Interviewer: The target is a helix-turn-helix transcriptional regulator from an unclassified Caballeronia, and the chain shown may be only one domain of it. Proteins of this family typically bind DNA.
Target sequence: MVDRKGAAKLLGKSLMTIAWLESNDPDFPAPFTLGKNNFYFLTNDLRAYVLKKAAQAKALKQQKMQAGSKT
The binder is a nanobody, a single antibody domain.
Starting design: QVQLVESGGGLVQAGGSLRLSCGASGTTDSINIMGWYRQASGKQRELVASIFRGGRTHYADSVKGRFTISRDNAKNTVYLQMNSLKPEDTAVYYCKAMRMRGDRLYHYWGQGTQVTVSS

The predicted pose of the binder on its target:
């Protein structure tokens, strides 16, 4: 598991981008706590998120290429 | 601690323009992320636009090309210029601020300002 700084490093994003994704992307993993005010992510959940986004991007690219070729 | 005050809402005809403002008080530091959300009657609150302290922006697809978010970091103030307004833009618009202090993420919301677009 990693904190927000660890999530930022793992995803190659800024700390504020992680905060924005937590708030605004429903696919982004919810942080959890083991008590106190420390919040964490499972590393596997972050990897699954990246895989989901890669699959969505591939599907969108294929959709755009098909729409363009139908004209 | 941090307080947000929206202004600039009102009634406007379709095709018109409004400019929303939101000032943050209770801190001297620049707010990391500021943004606008809206909630139409009977619907869930949705993101309209976000702006990072460094100037990076995000827009909902429904407002791209019509709305522009900007900020004045010295005043901790965020603006939303709304052009080519449509009746479907009618909602209560909320200012949001996000502030990171250490590892802690703080969220602040304004009271909301009504925007009504008549056809």
């Amino acid at each position: 598991m990693v904190d927000r700084k660890g999530a930022a490093k793992l995803l190659g994003k800024s700390l504020m981008t992680i905060a924005w994704l937590e708030s605004n992307d429903p696919d982004f993993p919810a942080p959890f706590t083991l008590g106190k005010n420390n919040f964490y992510f499972l590393t596997n959940d972050l990897r699954a998120y990246v895989l989901k986004k890669a699959a969505q991007a591939k599907a969108l690219k294929q959709q755009k290429m098909q729409a363009g070729s139908k004209t | 601690q941090v307080q947000l005050v929206e202004s600039g809402g009102g009634l406007v005809q379709a095709g018109g323009s409004l400019r929303l403002s939101c000032g943050a008080s209770g801190t001297t530091d620049s707010i990391n992320i500021m943004g606008w959300y809206r909630q139409a009657s009977g619907k869930q609150r949705e993101l309209v636009a976000s702006i990072f302290r460094g100037g990076r922006t995000h827009y909902a697809d429904s407002v791209k090309g019509r709305f522009t978010i900007s900020r004045d970091n010295a005043k901790n103030t965020v603006y939303l210029q709304m052009n080519s307004l449509k009746p479907e833009d009618t909602a209560v618009y909320y200012c949001k601020a996000m502030r990171m202090r250490g590892d802690r993420l703080y969220h602040y919301w304004g009271q909301g300002t009504q925007v009504t677009v008549s056809s």
Each chain is numbered sequentially from its first residue shown. What does the binding site look like?

Designer: It is mostly helical. The target's Leu15, Met16, Ala19 and Trp20 offer a greasy surface, with the polar Thr17, Ser23 and Asn24 close by. Arg4 lies in another helical stretch, and Asn37 sits in a loop. The nanobody reaches this surface with its three binding loops, CDR1, CDR2 and CDR3, plus a few framework residues. Everything said here about structure or binding is computed; none of it has been measured in a laboratory.

Interviewer: The first design carries two CDR3 substitutions, M98L and D103F. What do the old residues do?

Designer: The binder's Met98 rests against the target's Ala19 and Ser23, while Asp103 makes a hydrogen bond to Arg4 through its backbone. The new design comes out behind in the prediction, so the starting design remains the current lead. Leu98 keeps only light contact with Ala19 and Ser23. Phe103 retains the backbone bond but adds no listed contact for its large ring. The thinner contact at position 98 may contribute, though the two changes are not separated.

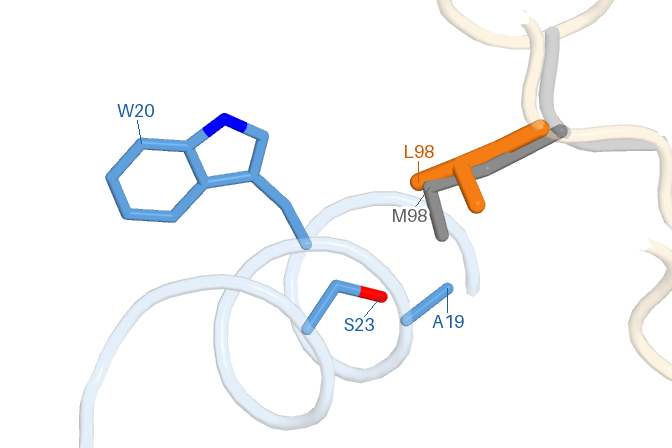
M98L in the binder, with the old side chain in gray, the new one in orange and the target's Ala19, Trp20 and Ser23 in blue. The close-ups each come from a single predicted structure, whose polar contacts are dashed; the text counts only contacts that most of the models share.

Interviewer: Next come S50P and F52Y in CDR2, together with D103S in CDR3. What is at stake there?

Designer: Ser50 hydrogen-bonds to the target's Trp20 and touches it. Phe52 lies against Met16, Thr17 and Trp20, and Asp103 has its backbone bond to Arg4. By the score this design is far inferior, and the lead stays put. The model finds no placement it trusts, so there are no new contacts to interpret. One plausible factor is that proline's side chain has no polar group to replace serine's.

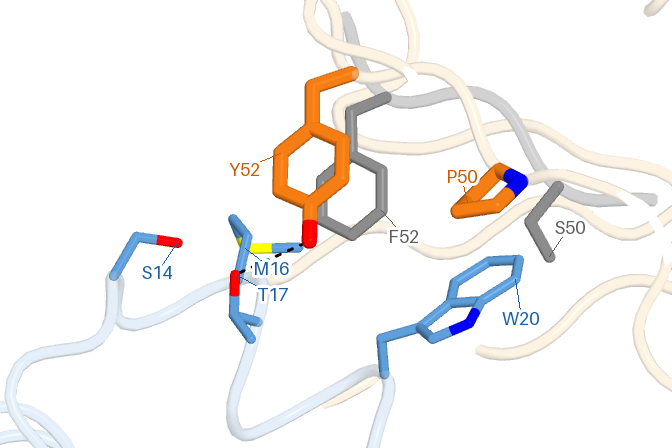
S50P and F52Y in the binder, near the target's Ser14, Met16, Thr17 and Trp20.

Interviewer: Now N32K in CDR1 and M100V in CDR3, again on the starting design.

Designer: Asn32 sits against the target's Met16, and Met100 covers Leu15 and Met16. The prediction puts this design level with the current lead, which is therefore kept. Lys32 still touches Met16, whereas the smaller Val100 keeps Leu15 and loses Met16. Elsewhere, the side chain of Asp103 gains a hydrogen bond to Arg4's backbone, and Asp103 and Leu105 both now touch Arg4. Against that, Phe52 loses Thr17 and Met98 loses Ser23. Gains and losses may simply cancel.

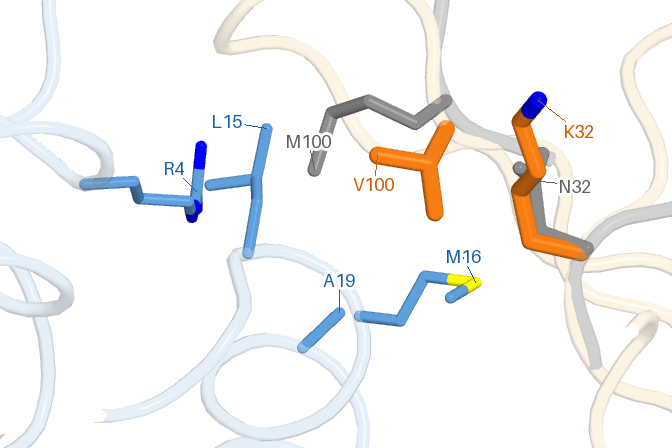
N32K and M100V in the binder, near the target's Arg4, Leu15, Met16 and Ala19.

Interviewer: The next design pairs two CDR3 neighbors, R104Q and L105F. What do Arg104 and Leu105 contribute?

Designer: Arg104 lies against the target's Asn37, and Leu105 touches Ala19. With both replaced, the design is superior by the score and becomes the current lead. Gln104 uses its side chain to hydrogen-bond to Asn37's backbone. Phe105 reaches Arg4, Leu15, Ile18, Ala19 and Glu22. Lys96 also gains a hydrogen bond to Ser23, while Met98 loses its contact there. Phenylalanine's larger greasy surface probably suits this patch, but the pair arrives together and the credit can't be divided.

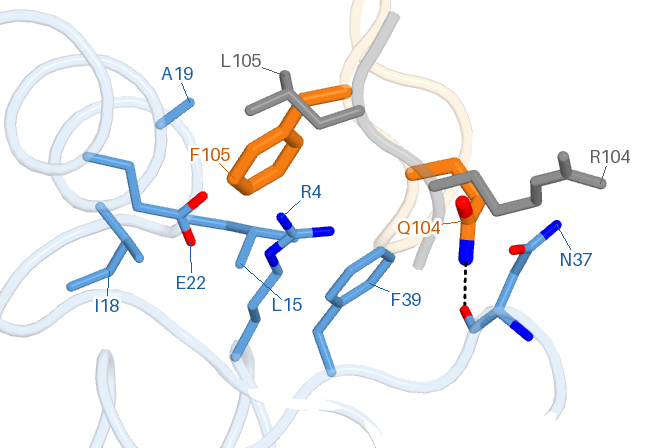
R104Q and L105F in the binder, near the target's Arg4, Leu15, Ile18, Ala19, Glu22, Asn37 and Phe39.

Interviewer: On that lead, what about tryptophan at two places, I33W in CDR1 and F105W in CDR3?

Designer: Ile33 nestles against the target's Met16 and Trp20, and Phe105 has the broad contact just described. This design comes out far behind in the prediction, and both substitutions are dropped. No reliable pose emerges, so what the tryptophans would touch is unknown. Both are bulkier than the residues they replace, so crowding is a reasonable suspicion, but no more than that.

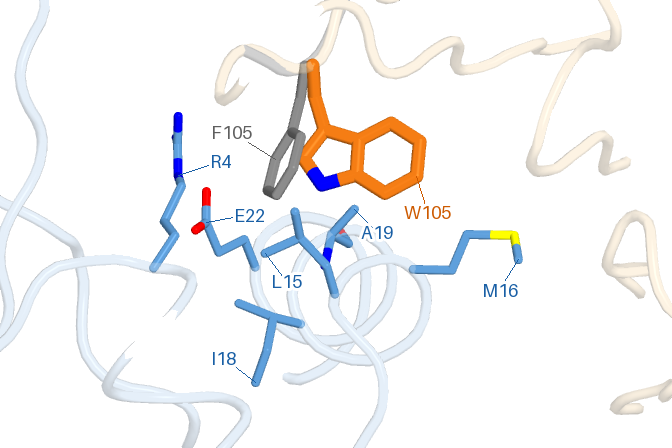
F105W laid onto the earlier design's pose, near the target's Arg4, Leu15, Met16, Ile18, Ala19 and Glu22.

Interviewer: Then S50T and F52M, both in CDR2.

Designer: Ser50 hydrogen-bonds to the target's Trp20, and Phe52 covers Met16, Thr17 and Trp20. The score ranks the new design superior, so Thr50 and Met52 are carried forward in a new current lead. Thr50 keeps the hydrogen bond and also rests against Trp20. Met52 holds on to Met16 and Trp20 but gives up Thr17, and the framework's Leu47 loses Trp20. Threonine's extra methyl group may help by adding greasy contact without sacrificing the polar one, although Met52 changes at the same time.

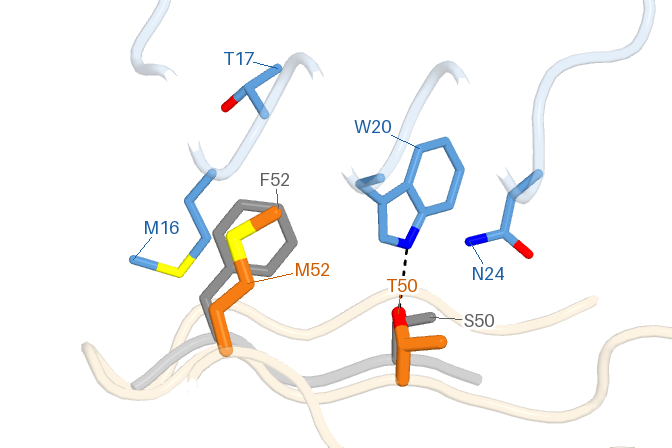
S50T and F52M in the binder, near the target's Met16, Thr17, Trp20 and Asn24.

Interviewer: The following design has R53E in CDR2 and F105I in CDR3. Where do those start from?

Designer: Arg53 only grazes the target's Met16. Phe105 touches Arg4, Leu15, Ala19 and Glu22 in this lead. The prediction places the design behind, and the lead is unchanged. Glu53 actually makes firmer contact with Met16, and Asp103 gains contact with Arg4. Ile105, however, keeps only Arg4 and Ala19. The likely weakness is that isoleucine, smaller and without a ring, covers less of the patch.

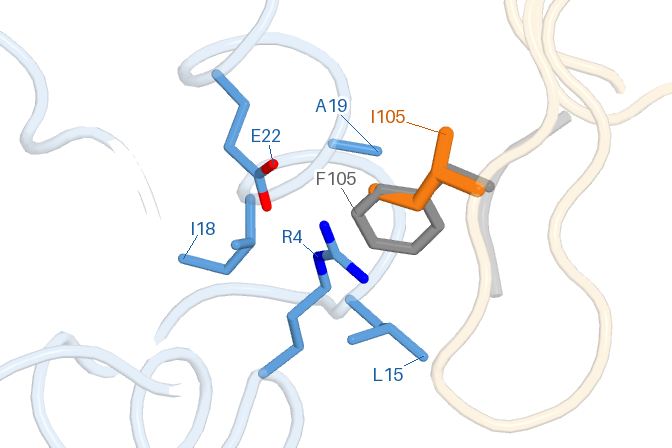
F105I in the binder, near the target's Arg4, Leu15, Ile18, Ala19 and Glu22.

Interviewer: Two more CDR3 positions change next: K96S and Q104H.

Designer: Lys96 has a slight contact with the target's Ser23, while Gln104's side chain hydrogen-bonds to the backbone of Asn37. By the score, the design is far inferior to the current lead, which stands. The model can't place the complex with confidence, so the contacts offer no explanation. Histidine can also form hydrogen bonds, so the loss of polarity is not an obvious culprit at position 104.

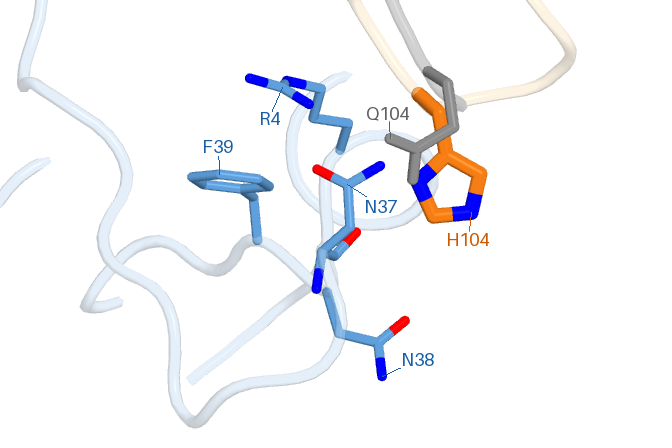
Q104H in the binder, near the target's Arg4, Asn37, Asn38 and Phe39.

Interviewer: What about H58F in CDR2 with F105S in CDR3?

Designer: His58 lies against the target's Trp20, and Phe105 spans Arg4, Leu15, Ala19 and Glu22. Far behind in the prediction, this design leaves the lead as it is. Again there is no dependable pose to read. Serine is small and polar, so it can't offer the greasy surface of phenylalanine, which may matter here. What Phe58 does alone remains open.

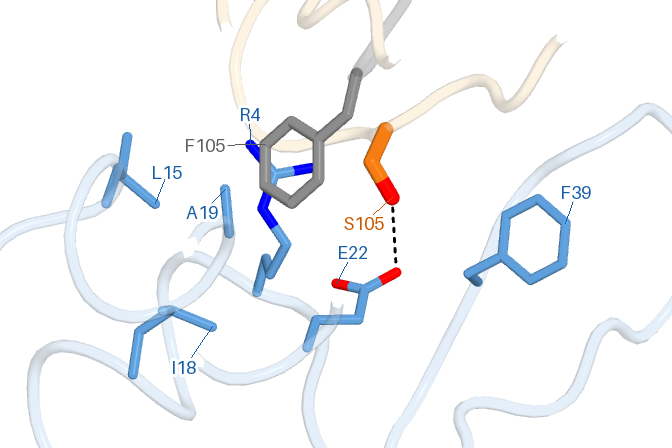
F105S in the binder, near the target's Arg4, Leu15, Ile18, Ala19, Glu22 and Phe39.

Interviewer: Here is a milder-looking pair: I33L in CDR1 and H58M in CDR2.

Designer: Ile33 contacts the target's Met16 and Trp20, and His58 contacts Trp20. The design is nonetheless far inferior by the score, and neither substitution is kept. Met58 still covers Trp20, but Leu33 has only faint contact with Trp20 and Asn24. The framework's Tyr37 loses its hydrogen bond to Asn24, and Thr50 no longer rests against Trp20. Leucine and isoleucine are the same size and similarly greasy, so side-chain shape may be what matters at position 33.

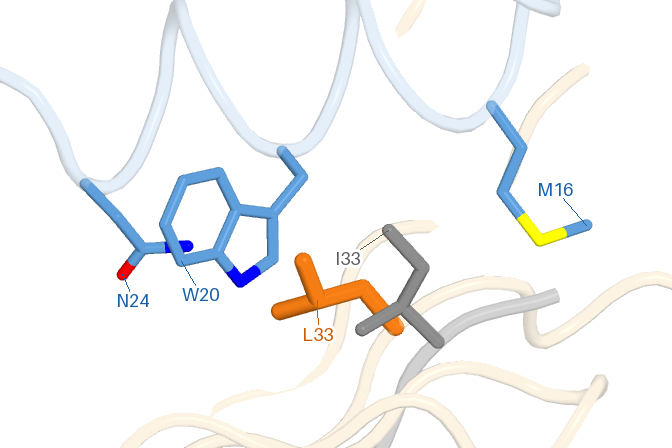
I33L in the binder, near the target's Met16, Trp20 and Asn24.

Interviewer: Now G102A and F105L, both in CDR3.

Designer: Gly102 lightly brushes the target's Leu15, and Phe105 has its contacts with Arg4, Leu15, Ala19 and Glu22. This design comes out behind in the prediction, so the lead keeps both original residues. Ala102 has no lasting contact with the target, and Leu105 is left with Ala19 alone. Met98 trades Ala19 for Ser23, and Met100 loses Met16. Leucine's smaller, ringless side chain probably accounts for some of the lost cover.

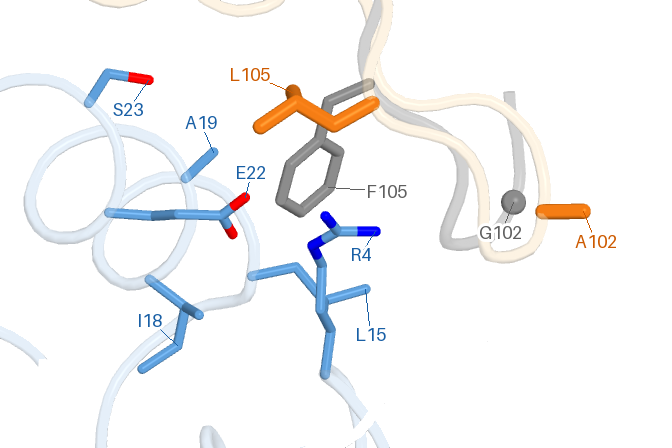
G102A and F105L in the binder, near the target's Arg4, Leu15, Ile18, Ala19, Glu22 and Ser23.

Interviewer: The next design brings in two positive charges, T50K in CDR2 and Q104R in CDR3.

Designer: Thr50 both hydrogen-bonds to and touches the target's Trp20, and Gln104's side chain bonds to Asn37's backbone. The score falls far below that of the current lead, which remains in place. No trustworthy arrangement is predicted. A long, charged lysine is a poor stand-in for compact threonine beside Trp20, which may be part of the problem. Arg104 is also the starting residue, so it is not unworkable in every context.

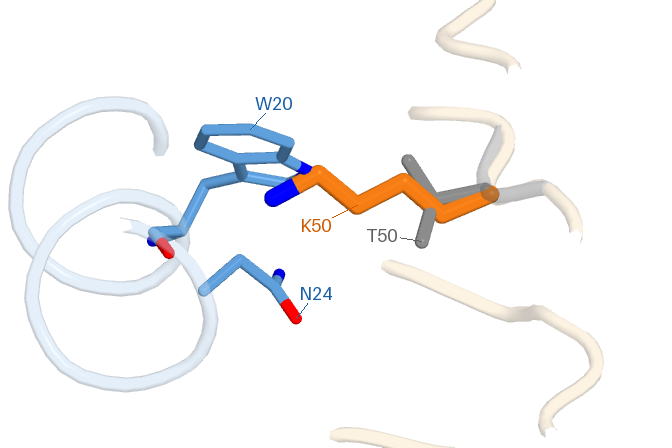
T50K laid onto the earlier design's pose, near the target's Trp20 and Asn24.

Interviewer: I33W returns, this time with Q104G.

Designer: The residues being replaced are Ile33, set against the target's Met16 and Trp20, and Gln104, bonded to Asn37's backbone. The design is far inferior by the score, and the lead survives. Trp33 now contacts Trp20 and Ser23 but not Met16, and Gly104 only skims Arg4. Glycine has no side chain with which to make glutamine's hydrogen bond, a probable cost, although Trp33 may be costly too.

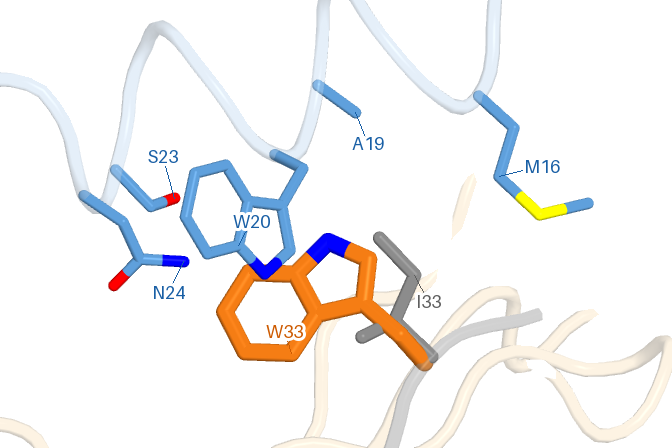
I33W in the binder, near the target's Met16, Ala19, Trp20, Ser23 and Asn24.

Interviewer: What happens with M52I in CDR2 and G102T in CDR3?

Designer: Met52 covers the target's Met16 and Trp20, while Gly102 has its slight contact with Leu15. In the prediction this design comes out far behind, and the lead is retained. The model offers no pose worth interpreting. Isoleucine is greasy like methionine, so polarity doesn't explain the result at position 52, and the effect of Thr102 can't be separated from it.

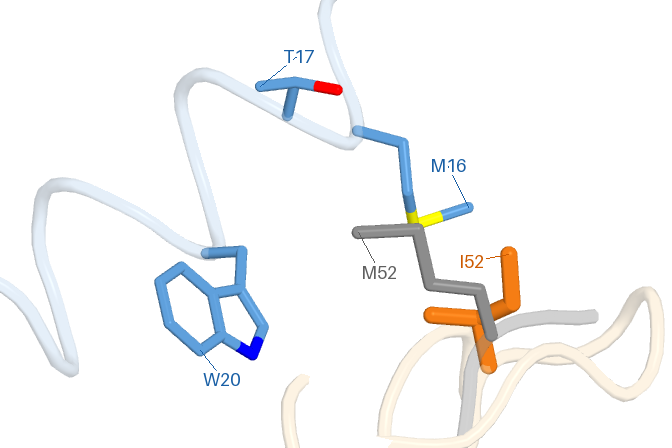
M52I in the binder, near the target's Met16, Thr17 and Trp20.

Interviewer: Three CDR3 substitutions come together next: G102P, D103S and F105Y.

Designer: Gly102 grazes the target's Leu15. Asp103 bonds to Arg4 through its backbone, but its negative charge sits close to that of the target's Asp3. Phe105 covers Arg4, Leu15, Ala19 and Glu22. The combination is far inferior by the score and is set aside. Yet Tyr105 keeps all those contacts, adds Ile18, and hydrogen-bonds to Glu22 and, through its backbone, to Arg4. Gln104 and His107 gain hydrogen bonds to Arg4 and Glu22 respectively. Ser103 touches Lys5, Pro102 has faint contact with Lys5 and Leu15, and Thr50 no longer rests against Trp20. The contacts do not explain so large a drop.

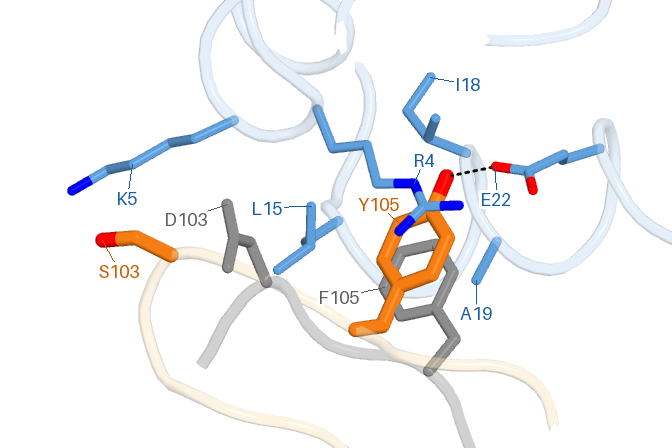
D103S and F105Y in the binder, near the target's Arg4, Lys5, Leu15, Ile18, Ala19 and Glu22.

Interviewer: Another triple: M52F in CDR2, with M100I and D103L in CDR3.

Designer: Met52 touches the target's Met16 and Trp20, Met100 touches Leu15 and Met16, and Asp103 pairs its backbone bond to Arg4 with that awkward closeness to Asp3. This design is superior by the score, and all three substitutions enter the new current lead. Phe52 regains Thr17 alongside Met16 and Trp20. Ile100 keeps Met16 but not Leu15. Leu103 preserves the backbone bond and now rests against Asp3, Lys5 and Leu15. Swapping a charge near Asp3 for a greasy side chain may help, but the three changes are not tested apart.

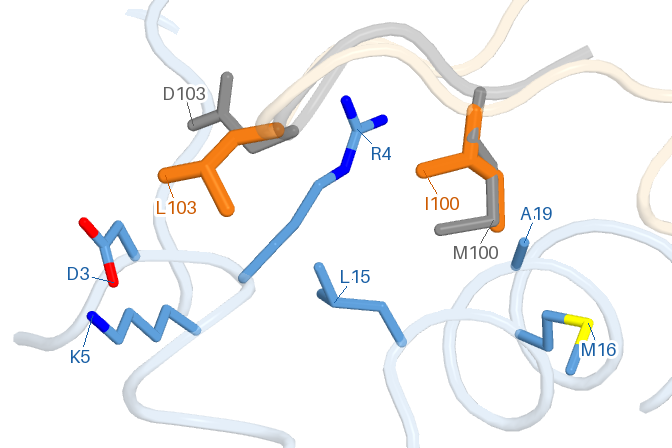
M100I and D103L in the binder, near the target's Asp3, Arg4, Lys5, Leu15, Met16 and Ala19.

Interviewer: On this lead, I33P in CDR1 is joined by M98W in CDR3.

Designer: Ile33 sits against the target's Met16 and Trp20, and Met98 against Ala19. The pair comes out far behind in the prediction, and the lead does not change. Trp98 looks busy: it touches Ala19, Trp20 and Ser23, and hydrogen-bonds to Ser23 and to Ala19's backbone. Leu47 also gains Trp20. Pro33, though, has only weak contact with Met16 and Trp20, and Phe52 loses Thr17. The weakened greasy contact at position 33 may outweigh the gains, but the contacts alone don't settle it.

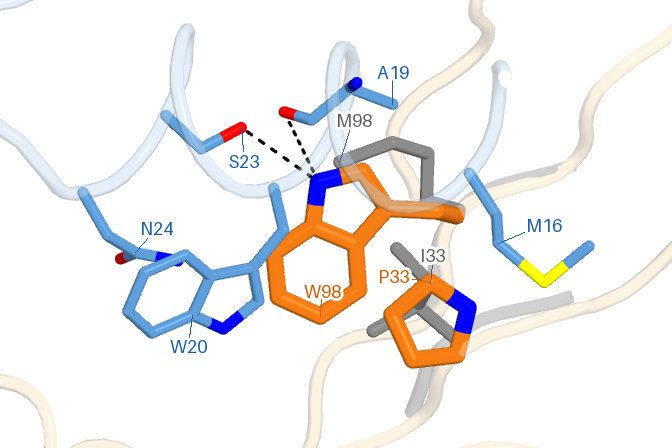
I33P and M98W in the binder, near the target's Met16, Ala19, Trp20, Ser23 and Asn24.

Interviewer: And K96N, M98F and H107N, all in CDR3?

Designer: Lys96 and His107 each have marginal contact with the target's Ser23, and Met98 rests against Ala19. The design is far inferior by the score, so all three original residues stay. With no credible pose, there is nothing to show which substitution matters or why.

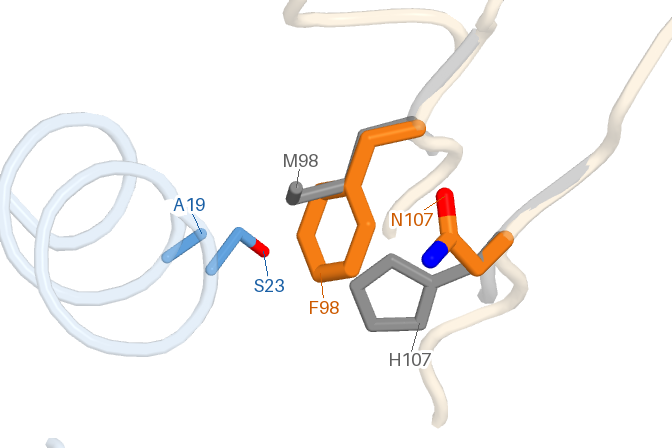
M98F and H107N laid onto the earlier design's pose, near the target's Ala19 and Ser23.

Interviewer: Then H58S in CDR2 with L103P in CDR3.

Designer: His58 covers the target's Trp20. Leu103 touches Asp3, Lys5 and Leu15 and keeps its backbone bond to Arg4. The prediction puts this design far behind, and the lead holds. Ser58 still touches Trp20, and Pro103 keeps the backbone bond and Lys5, but loses Asp3 and Leu15. Phe52 also drops Thr17. Reduced greasy cover at position 103 is a likely contributor, with Ser58 an unresolved second factor.

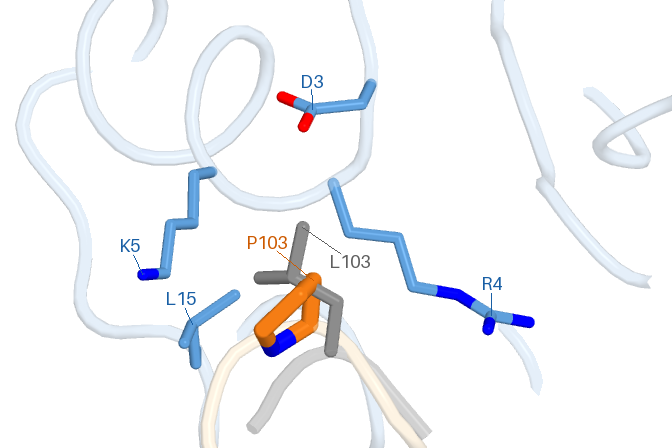
L103P in the binder, near the target's Asp3, Arg4, Lys5 and Leu15.

Interviewer: Which design ends up best overall?

Designer: The lead formed with M52F, M100I and D103L. Relative to the start it carries S50T, M100I, D103L, R104Q and L105F, with Phe52 back to its original identity. It is far superior to the starting design by the score, and its computed interface is a confident one.
Final design: QVQLVESGGGLVQAGGSLRLSCGASGTTDSINIMGWYRQASGKQRELVATIFRGGRTHYADSVKGRFTISRDNAKNTVYLQMNSLKPEDTAVYYCKAMRIRGLQFYHYWGQGTQVTVSS

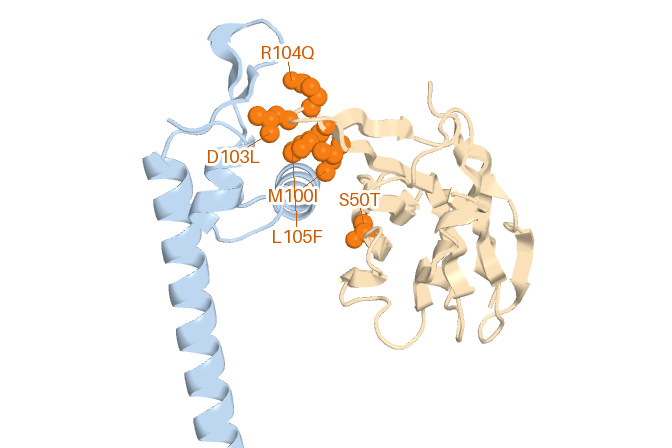
The whole final complex, with the target in pale blue, the binder in pale orange, and the side chains that differ from the start shown as orange spheres.

Interviewer: So what does this target want from a binder?

Designer: The predictions favor a compact, greasy center around the target's Met16 and Trp20. Ile33 serves it best among the residues tried: leucine, proline and tryptophan all appear in designs that fall far behind. Position 52 accepts phenylalanine or methionine, while the designs with tyrosine or isoleucine do poorly. At position 50, small threonine, able both to hydrogen-bond and to touch Trp20, looks preferable to proline or lysine. His58 is worth keeping, since no design that replaces it does well.

In CDR3, Phe105 is the favored anchor over Arg4, Leu15, Ile18, Ala19 and Glu22. Every other residue tried there accompanies a lower score, even tyrosine with its extra contacts. Gln104 suits Asn37's backbone, and Leu103 suits the ground near Asp3, Lys5 and Leu15. Removing the charge at position 103 isn't enough by itself, because the designs with serine, phenylalanine or proline there also lose. Met98 and Gly102 are best left alone, and position 100 tolerates a modest greasy side chain. Tyr37 and Arg56, never altered here, add predicted hydrogen bonds to Asn24 and Thr17.

What to avoid is bulk or proline at position 33, a long charged side chain at 50, and a small polar one at 105. Those cautions stay provisional, because every design combines at least two substitutions. Nor is a longer list of contacts a guarantee: some well-connected designs still score far lower.